# Fitting two binder helices against a NUDIX domain

A tryptophan on one of the target's strands was the landmark of this site, with a leucine-bearing strand and proline-containing loops nearby. The target was a NUDIX domain-containing protein from Alphaproteobacteria, and the design was a 93-residue minibinder. All structures and binding outcomes here were computed rather than measured.

Target sequence: MTAVPKSSVIRIKALGLHWRGPRLLGFEVYDHEGRLKGVRPLGGSIAFGESAKDAVIREFKEEIDVEVSVLAGPTVLENVFVHEGQRCHEILFIFDLAFPPGAFEAQERIQFQEDDGTSMVAAWYDPRELDIDGSPELYPKGLKTRLLGR

Starting binder: SFYAFFVNLGGEAGYEQYYVLQQLVYSITKAAESGDSDSLEEGLEKLREFTELVVDFAEDLAEVEEIEDEEERKAAIAALQEKNIAELKPILQ

Each round made substitutions in the template, meaning the best binder so far.

## The Gly21 and Pro101 loops

Round 1 changed Tyr15 to Glu and Gln23 to Met, which reduced predicted binding. Tyr15 had rested on target Gly21 and Pro22, while Gln23 had touched target Pro101 and hydrogen-bonded to the Phe99 backbone. The variant could not be placed reliably, so neither substitution could be singled out.

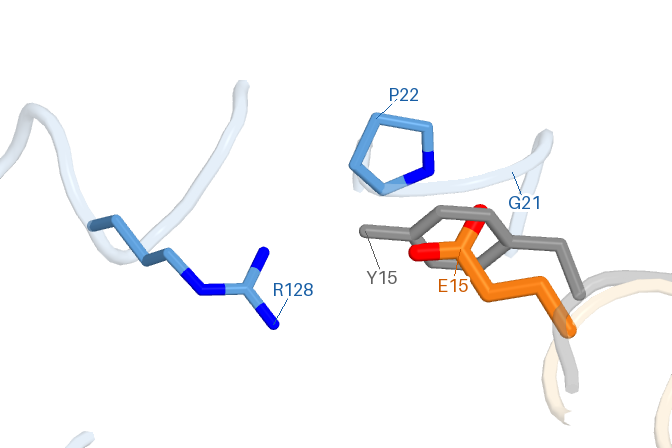
Tyr15 to Glu, overlaid on the earlier pose, with the old side chain gray, the new one orange, and target Gly21, Pro22 and Arg128 blue. Here and below, any dashes link polar atoms that lie close in one sampled model; the discussion ignores those that don't recur across predictions.

Round 2 changed Tyr3 to His and Tyr26 to Trp, by the model's reckoning a far stronger binder, and it became the template. His3 preserved the contact with target Trp19 and the hydrogen bond to the Gly21 backbone. Trp26 still covered target Ala98 through Pro101, but traded a Ser69 contact for a bond to the Glu67 backbone. Binder Gln22 also gained a bond to target Phe99's backbone. An indole offers a broad face and an NH donor, which plausibly suited these loops.

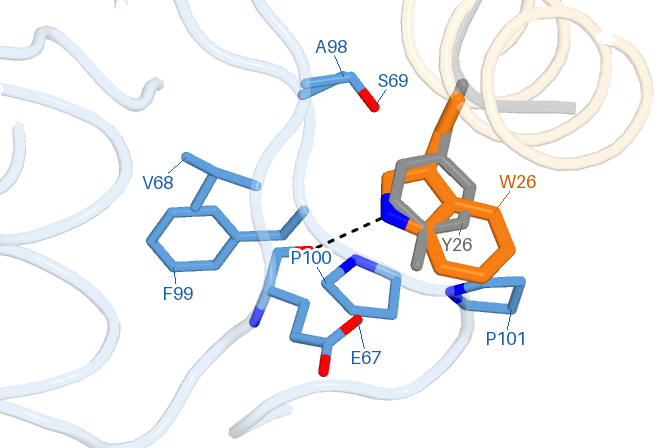
Tyr26 to Trp beside target Glu67, Ser69 and Ala98 through Pro101.

## The binder's N-terminus and neighboring contacts

In round 3, Ser1 to Phe with Gln23 to Phe, the computed call was weakened binding. Ser1 had only grazed target Leu147, whereas Phe1 lay against Leu17, Thr75, Ile94, Arg146 and Leu147. Phe23 kept target Pro101 but lost the backbone bond. The added packing did not make the pair an improvement.

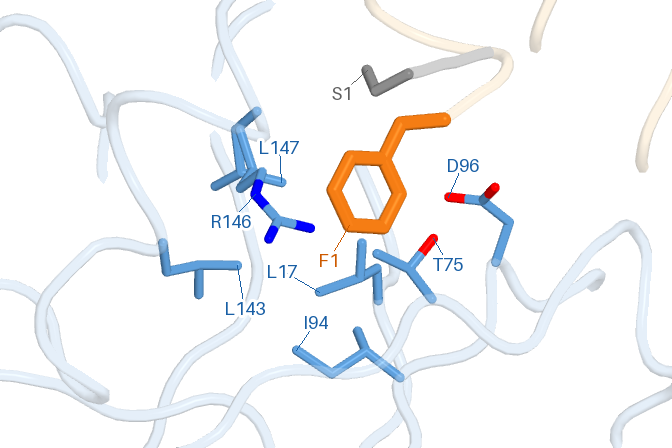
Ser1 to Phe among target Leu17, Thr75, Ile94, Arg146 and Leu147.

Under round 4's Ser1 to Glu, predicted affinity went down. Glutamate exchanged the light touch on target Leu147 for marginal contacts with Asp96 and Arg146. It may have brought a charge to the interface without a salt bridge to compensate.

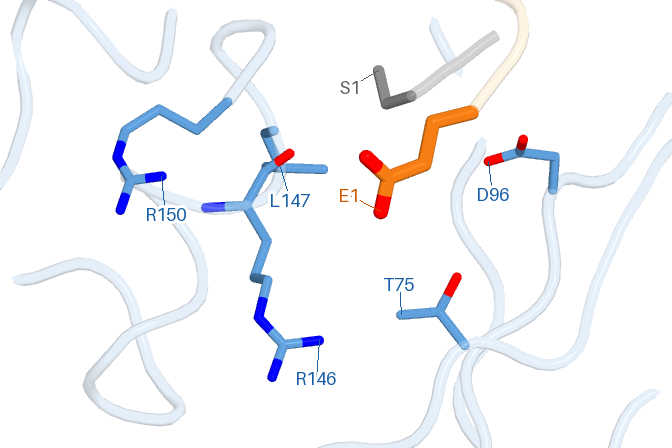
Ser1 to Glu near target Asp96, Arg146 and Leu147.

Round 5, His3 to Gly with Gln23 to Trp, was expected to make a far looser binder. No dependable pose emerged. Glycine removed the ring that had engaged target Trp19 and Gly21, and it tends to destabilize helices, though the bulky tryptophan near target Pro101 could also have contributed.

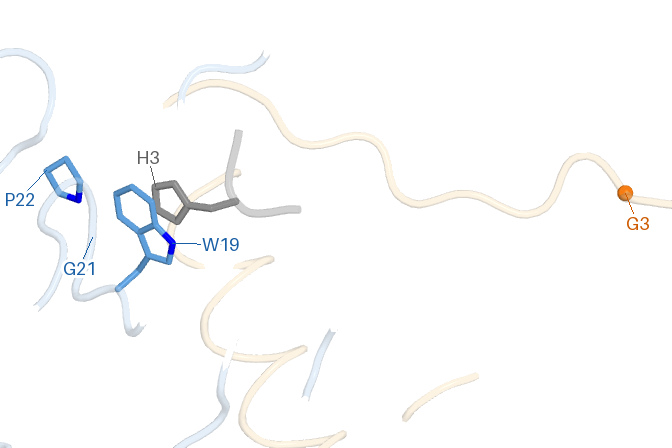
His3 to Gly, overlaid on the earlier pose, with target Trp19, Gly21 and Pro22.

Round 6 combined Ser1 to Asn, Tyr15 to Arg and Val25 to Ala, and greatly reduced modelled binding. The variant's placement was uncertain. Losing the ring over target Gly21 and Pro22 and shortening the side chain against Leu71 probably cost nonpolar packing, but the three effects were inseparable.

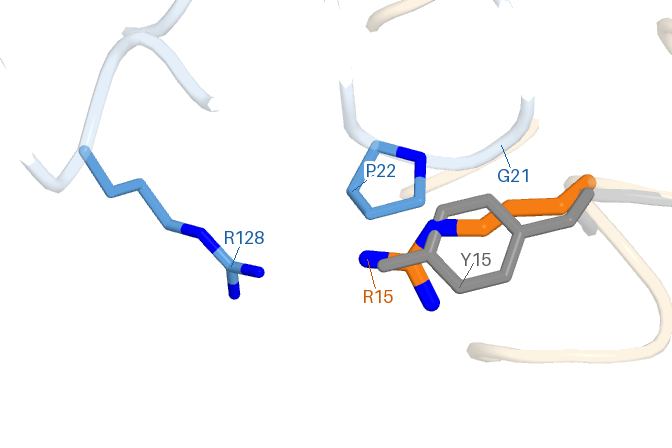
Tyr15 to Arg with target Gly21, Pro22 and Arg128.

## Around target Leu71 and Ala98

Round 7's Gln22 to Leu was, in the model's estimate, a weaker binder. Glutamine, on the second helix, had hydrogen-bonded to target His18 and the Phe99 backbone. Leucine kept the contact with target Ala98 and added Leu71, apparently too little to repay the lost bonds.

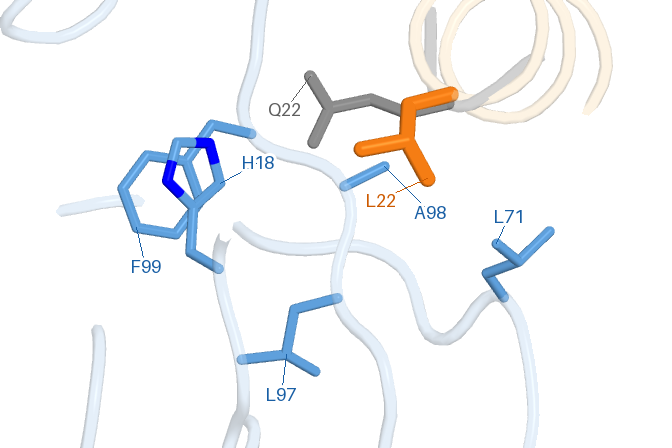
Gln22 to Leu among target His18, Leu71, Ala98 and Phe99.

For round 8, Phe2 to Leu, the prediction was improved binding, and the substitution was carried forward. This first-helix residue went from touching target Leu71 and Ala72 to touching Leu71 alone. The smaller aliphatic group may have fitted more comfortably, although the contacts did not explain the gain.

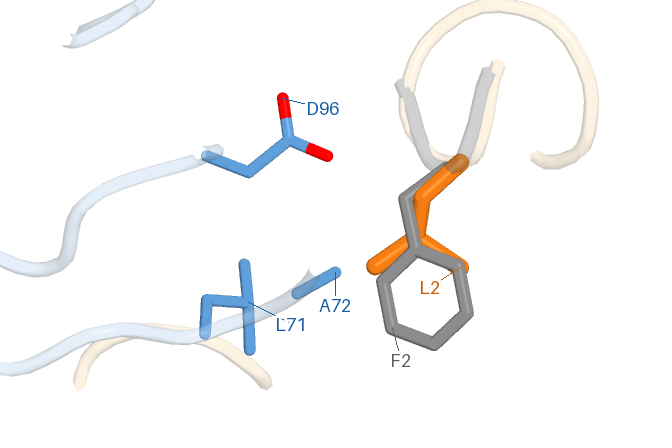
Phe2 to Leu beside target Leu71, Ala72 and Asp96.

With Gln22 to Arg and Trp26 to Arg in round 9, computed affinity fell sharply. The original residues had both lain against target Ala98 and supplied bonds to the Phe99 and Glu67 backbones. The variant had no convincing pose, perhaps because two long cations suited this largely nonpolar patch poorly.

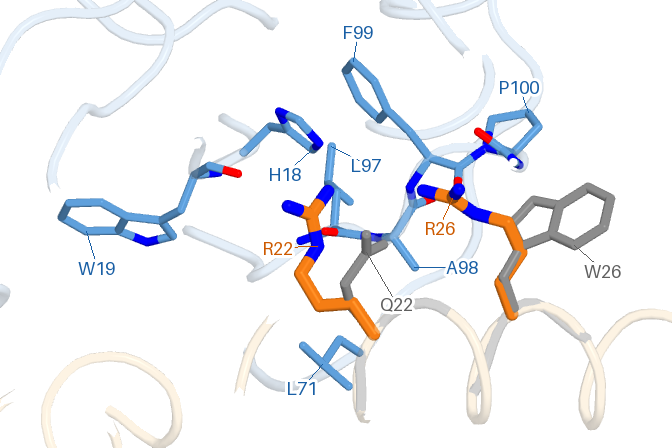
Trp26 to Arg and Gln22 to Arg, overlaid on the earlier pose, near target Leu97 through Pro101.

## Both helices, from target Trp19 to Pro101

Round 10, Leu2 to Tyr with His3 to Phe, was predicted to loosen binding greatly. Tyr2 touched target Leu71 and regained Ala72. Phe3 stayed on target Trp19 but had no donor for Gly21. Bonds from binder Ser1 and Gln22 to the target's Leu147 and Phe99 backbones also disappeared, suggesting a wider disturbance.

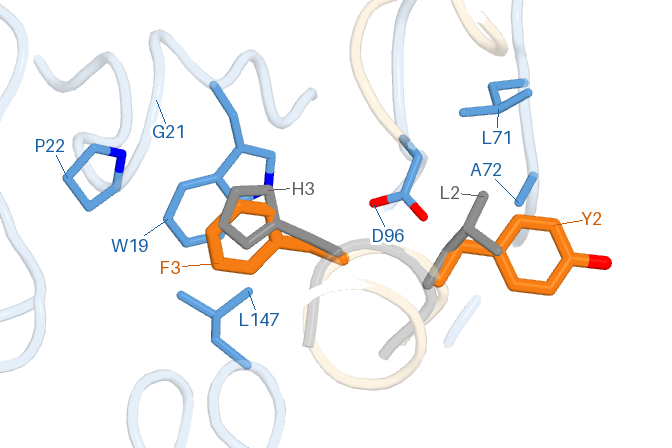
His3 to Phe and Leu2 to Tyr with target Trp19, Gly21, Leu71 and Ala72.

Round 11 changed Leu2 to Tyr, Gln23 to Met and Thr29 to Val, cutting predicted binding severely. Tyr2 shifted from target Leu71 to Ala72, Met23 kept target Pro101 without the backbone bond, and Val29 only brushed target Ser69, where threonine had packed. Binder Ser1, Tyr19 and Gln22 also lost hydrogen bonds. Tyr2 was a suspect shared with round 10, but was not isolated.

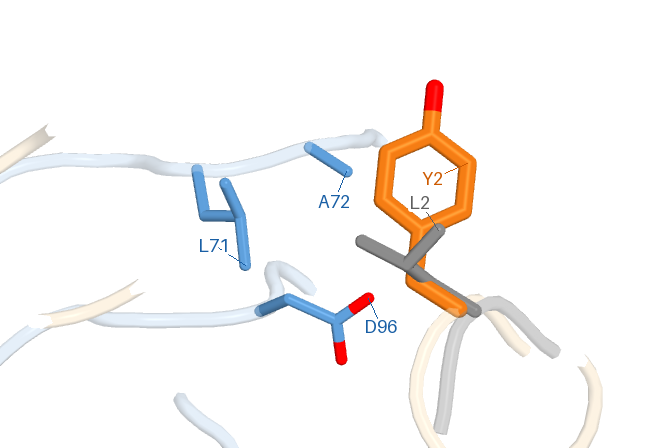
Leu2 to Tyr near target Leu71, Ala72 and Asp96.

Round 12, Tyr18 to Ile with Leu21 to Tyr, gave what the model judged a far weaker binder. Both second-helix residues had contacted target Leu71, with Tyr18 also reaching target Trp19. Isoleucine may have been too short to span the pair, but there was no reliable pose to check.

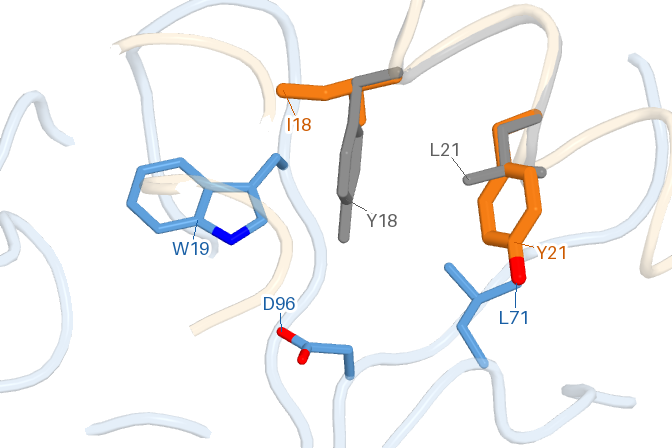
Tyr18 to Ile and Leu21 to Tyr with target Trp19, Leu71 and Asp96.

In round 13, the reversions His3 to Tyr and Trp26 to Tyr drew a computed call of much weaker binding. Both tyrosines kept their predecessors' contacts, so the local picture offered no explanation. Elsewhere, binder Leu21 left target Leu71, and binder Tyr19 and Gln22 lost bonds to target Glu105 and Phe99.

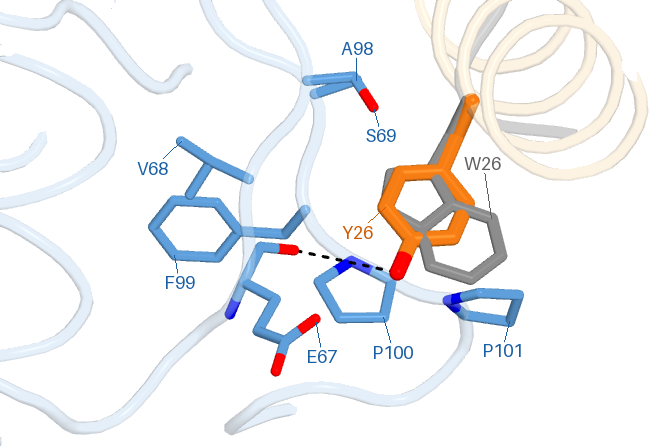
Trp26 to Tyr beside target Glu67, Ser69 and Ala98 through Pro101.

## The face of the second helix

Under round 14's Gln23 to Val, predicted affinity held about steady, and the template stayed unchanged. Valine kept target Pro101 without bonding to Phe99, suggesting that this bond was dispensable. Meanwhile binder Trp26 picked up target Val68, and binder Leu21 lost target Leu71.

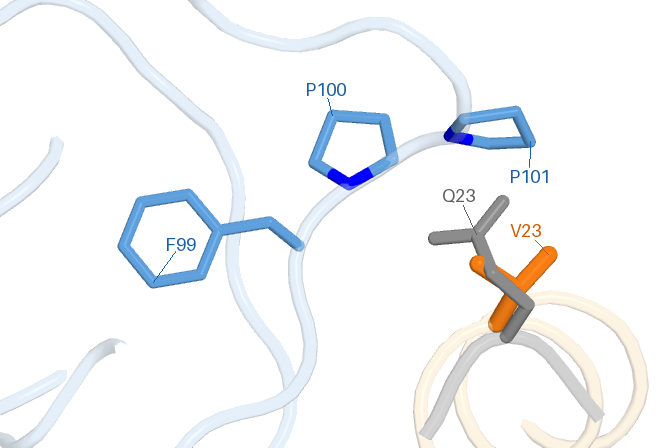
Gln23 to Val with target Phe99, Pro100 and Pro101.

Round 15 combined Ala4 to Gln, Gln22 to Val and Gln23 to Val, was expected to bind more tightly, and became the template. Ala4 had skimmed target Leu147 and Gly149, whereas Gln4 packed against Leu148. Both valines gave up backbone bonds, Val22 resting on target Ala98 and Phe99, and Val23 on target Pro101.

Binder Tyr18 gained a bond to target Asp96, and binder Val25 and Trp26 reached target Ala98 and Val68, although binder Tyr19 lost its bond to target Glu105. Since Val23 alone had been neutral, the gain presumably involved Gln4, Val22 or the combination.

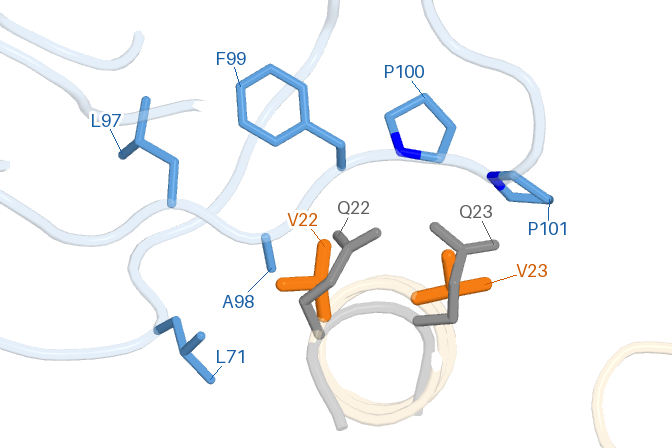
Gln22 to Val and Gln23 to Val beside target Leu71 and Leu97 through Pro101.

Round 16 tried Leu21 to Tyr alone, which reduced modelled binding. Leucine had sat on target Leu71, but tyrosine found no consistent partner. Binder Tyr18 lost target Leu71 and Asp96, and binder Val22 swapped target Phe99 for Leu71, as though the larger ring had unsettled the helix's seating.

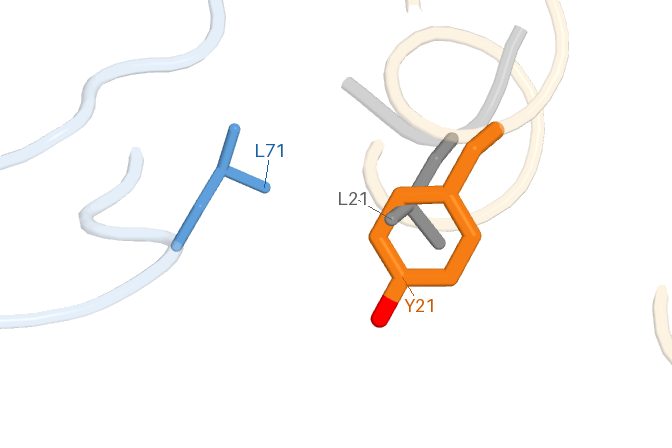
Leu21 to Tyr with target Leu71.

Round 17's Trp26 to Tyr was, by the model's reckoning, a weaker binder. Tyrosine retained target Val68 and Ala98 through Pro100, but lost Pro101 and the Glu67 backbone bond. This single substitution supported a contribution from the indole itself in rounds 2 and 13.

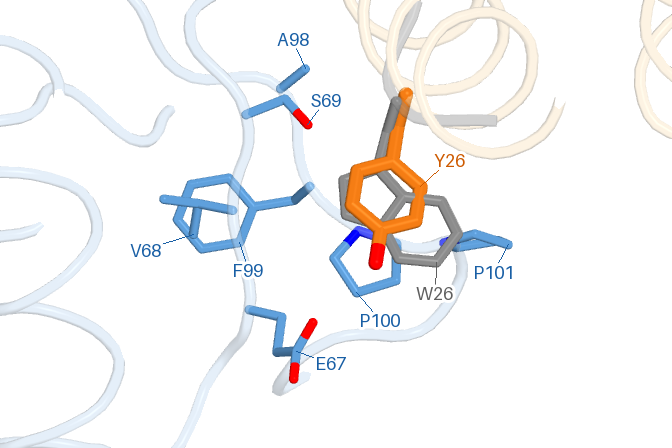
Trp26 to Tyr with target Glu67, Val68 and Ala98 through Pro101.

## The whole interface

The best design came from round 15 and was predicted to bind far better than the start. It carried Phe2 to Leu, Tyr3 to His, Ala4 to Gln, Gln22 to Val, Gln23 to Val and Tyr26 to Trp.

Final binder: SLHQFFVNLGGEAGYEQYYVLVVLVWSITKAAESGDSDSLEEGLEKLREFTELVVDFAEDLAEVEEIEDEEERKAAIAALQEKNIAELKPILQ

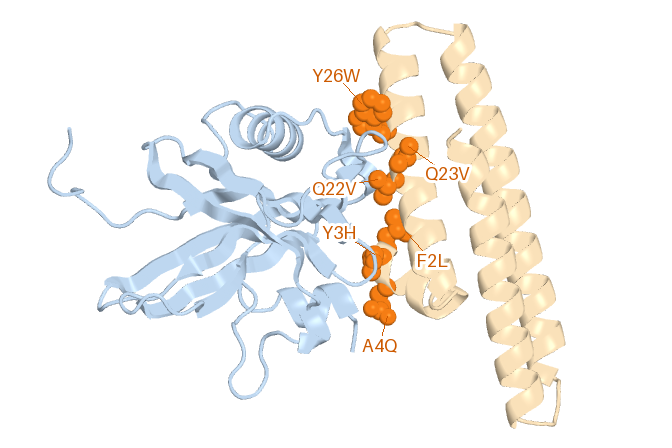
The final complex, with the target pale blue, the binder pale orange and side chains that differ from the start as orange spheres.

The predictions favored a nonpolar center flanked by rings that both packed and hydrogen-bonded. Binder Trp26 covered the target's Ala98 to Pro101 stretch and bonded to Glu67, while binder His3 and Tyr18 shared target Trp19 and bonded to Gly21 and Asp96, respectively. Only Trp26 was tested alone. Binder Tyr15 covered target Gly21 and Pro22, and binder Lys30 formed a salt bridge with target Glu67.

Around target Leu71, the favored side chains were aliphatic: leucines at binder positions 2 and 21, and valine at 25. Valine was tolerated at 23 and favored at 22 alongside Gln4 and Val23, whereas leucine alone at 22 was disfavored. Serine remained the preferred residue at position 1. The predictions argued against aromatics at 2 and 21 and glutamate at 1. On the less certain evidence of combined substitutions, they also argued against charges at 15, 22 and 26, and against removing the polar rings at 3 and 18.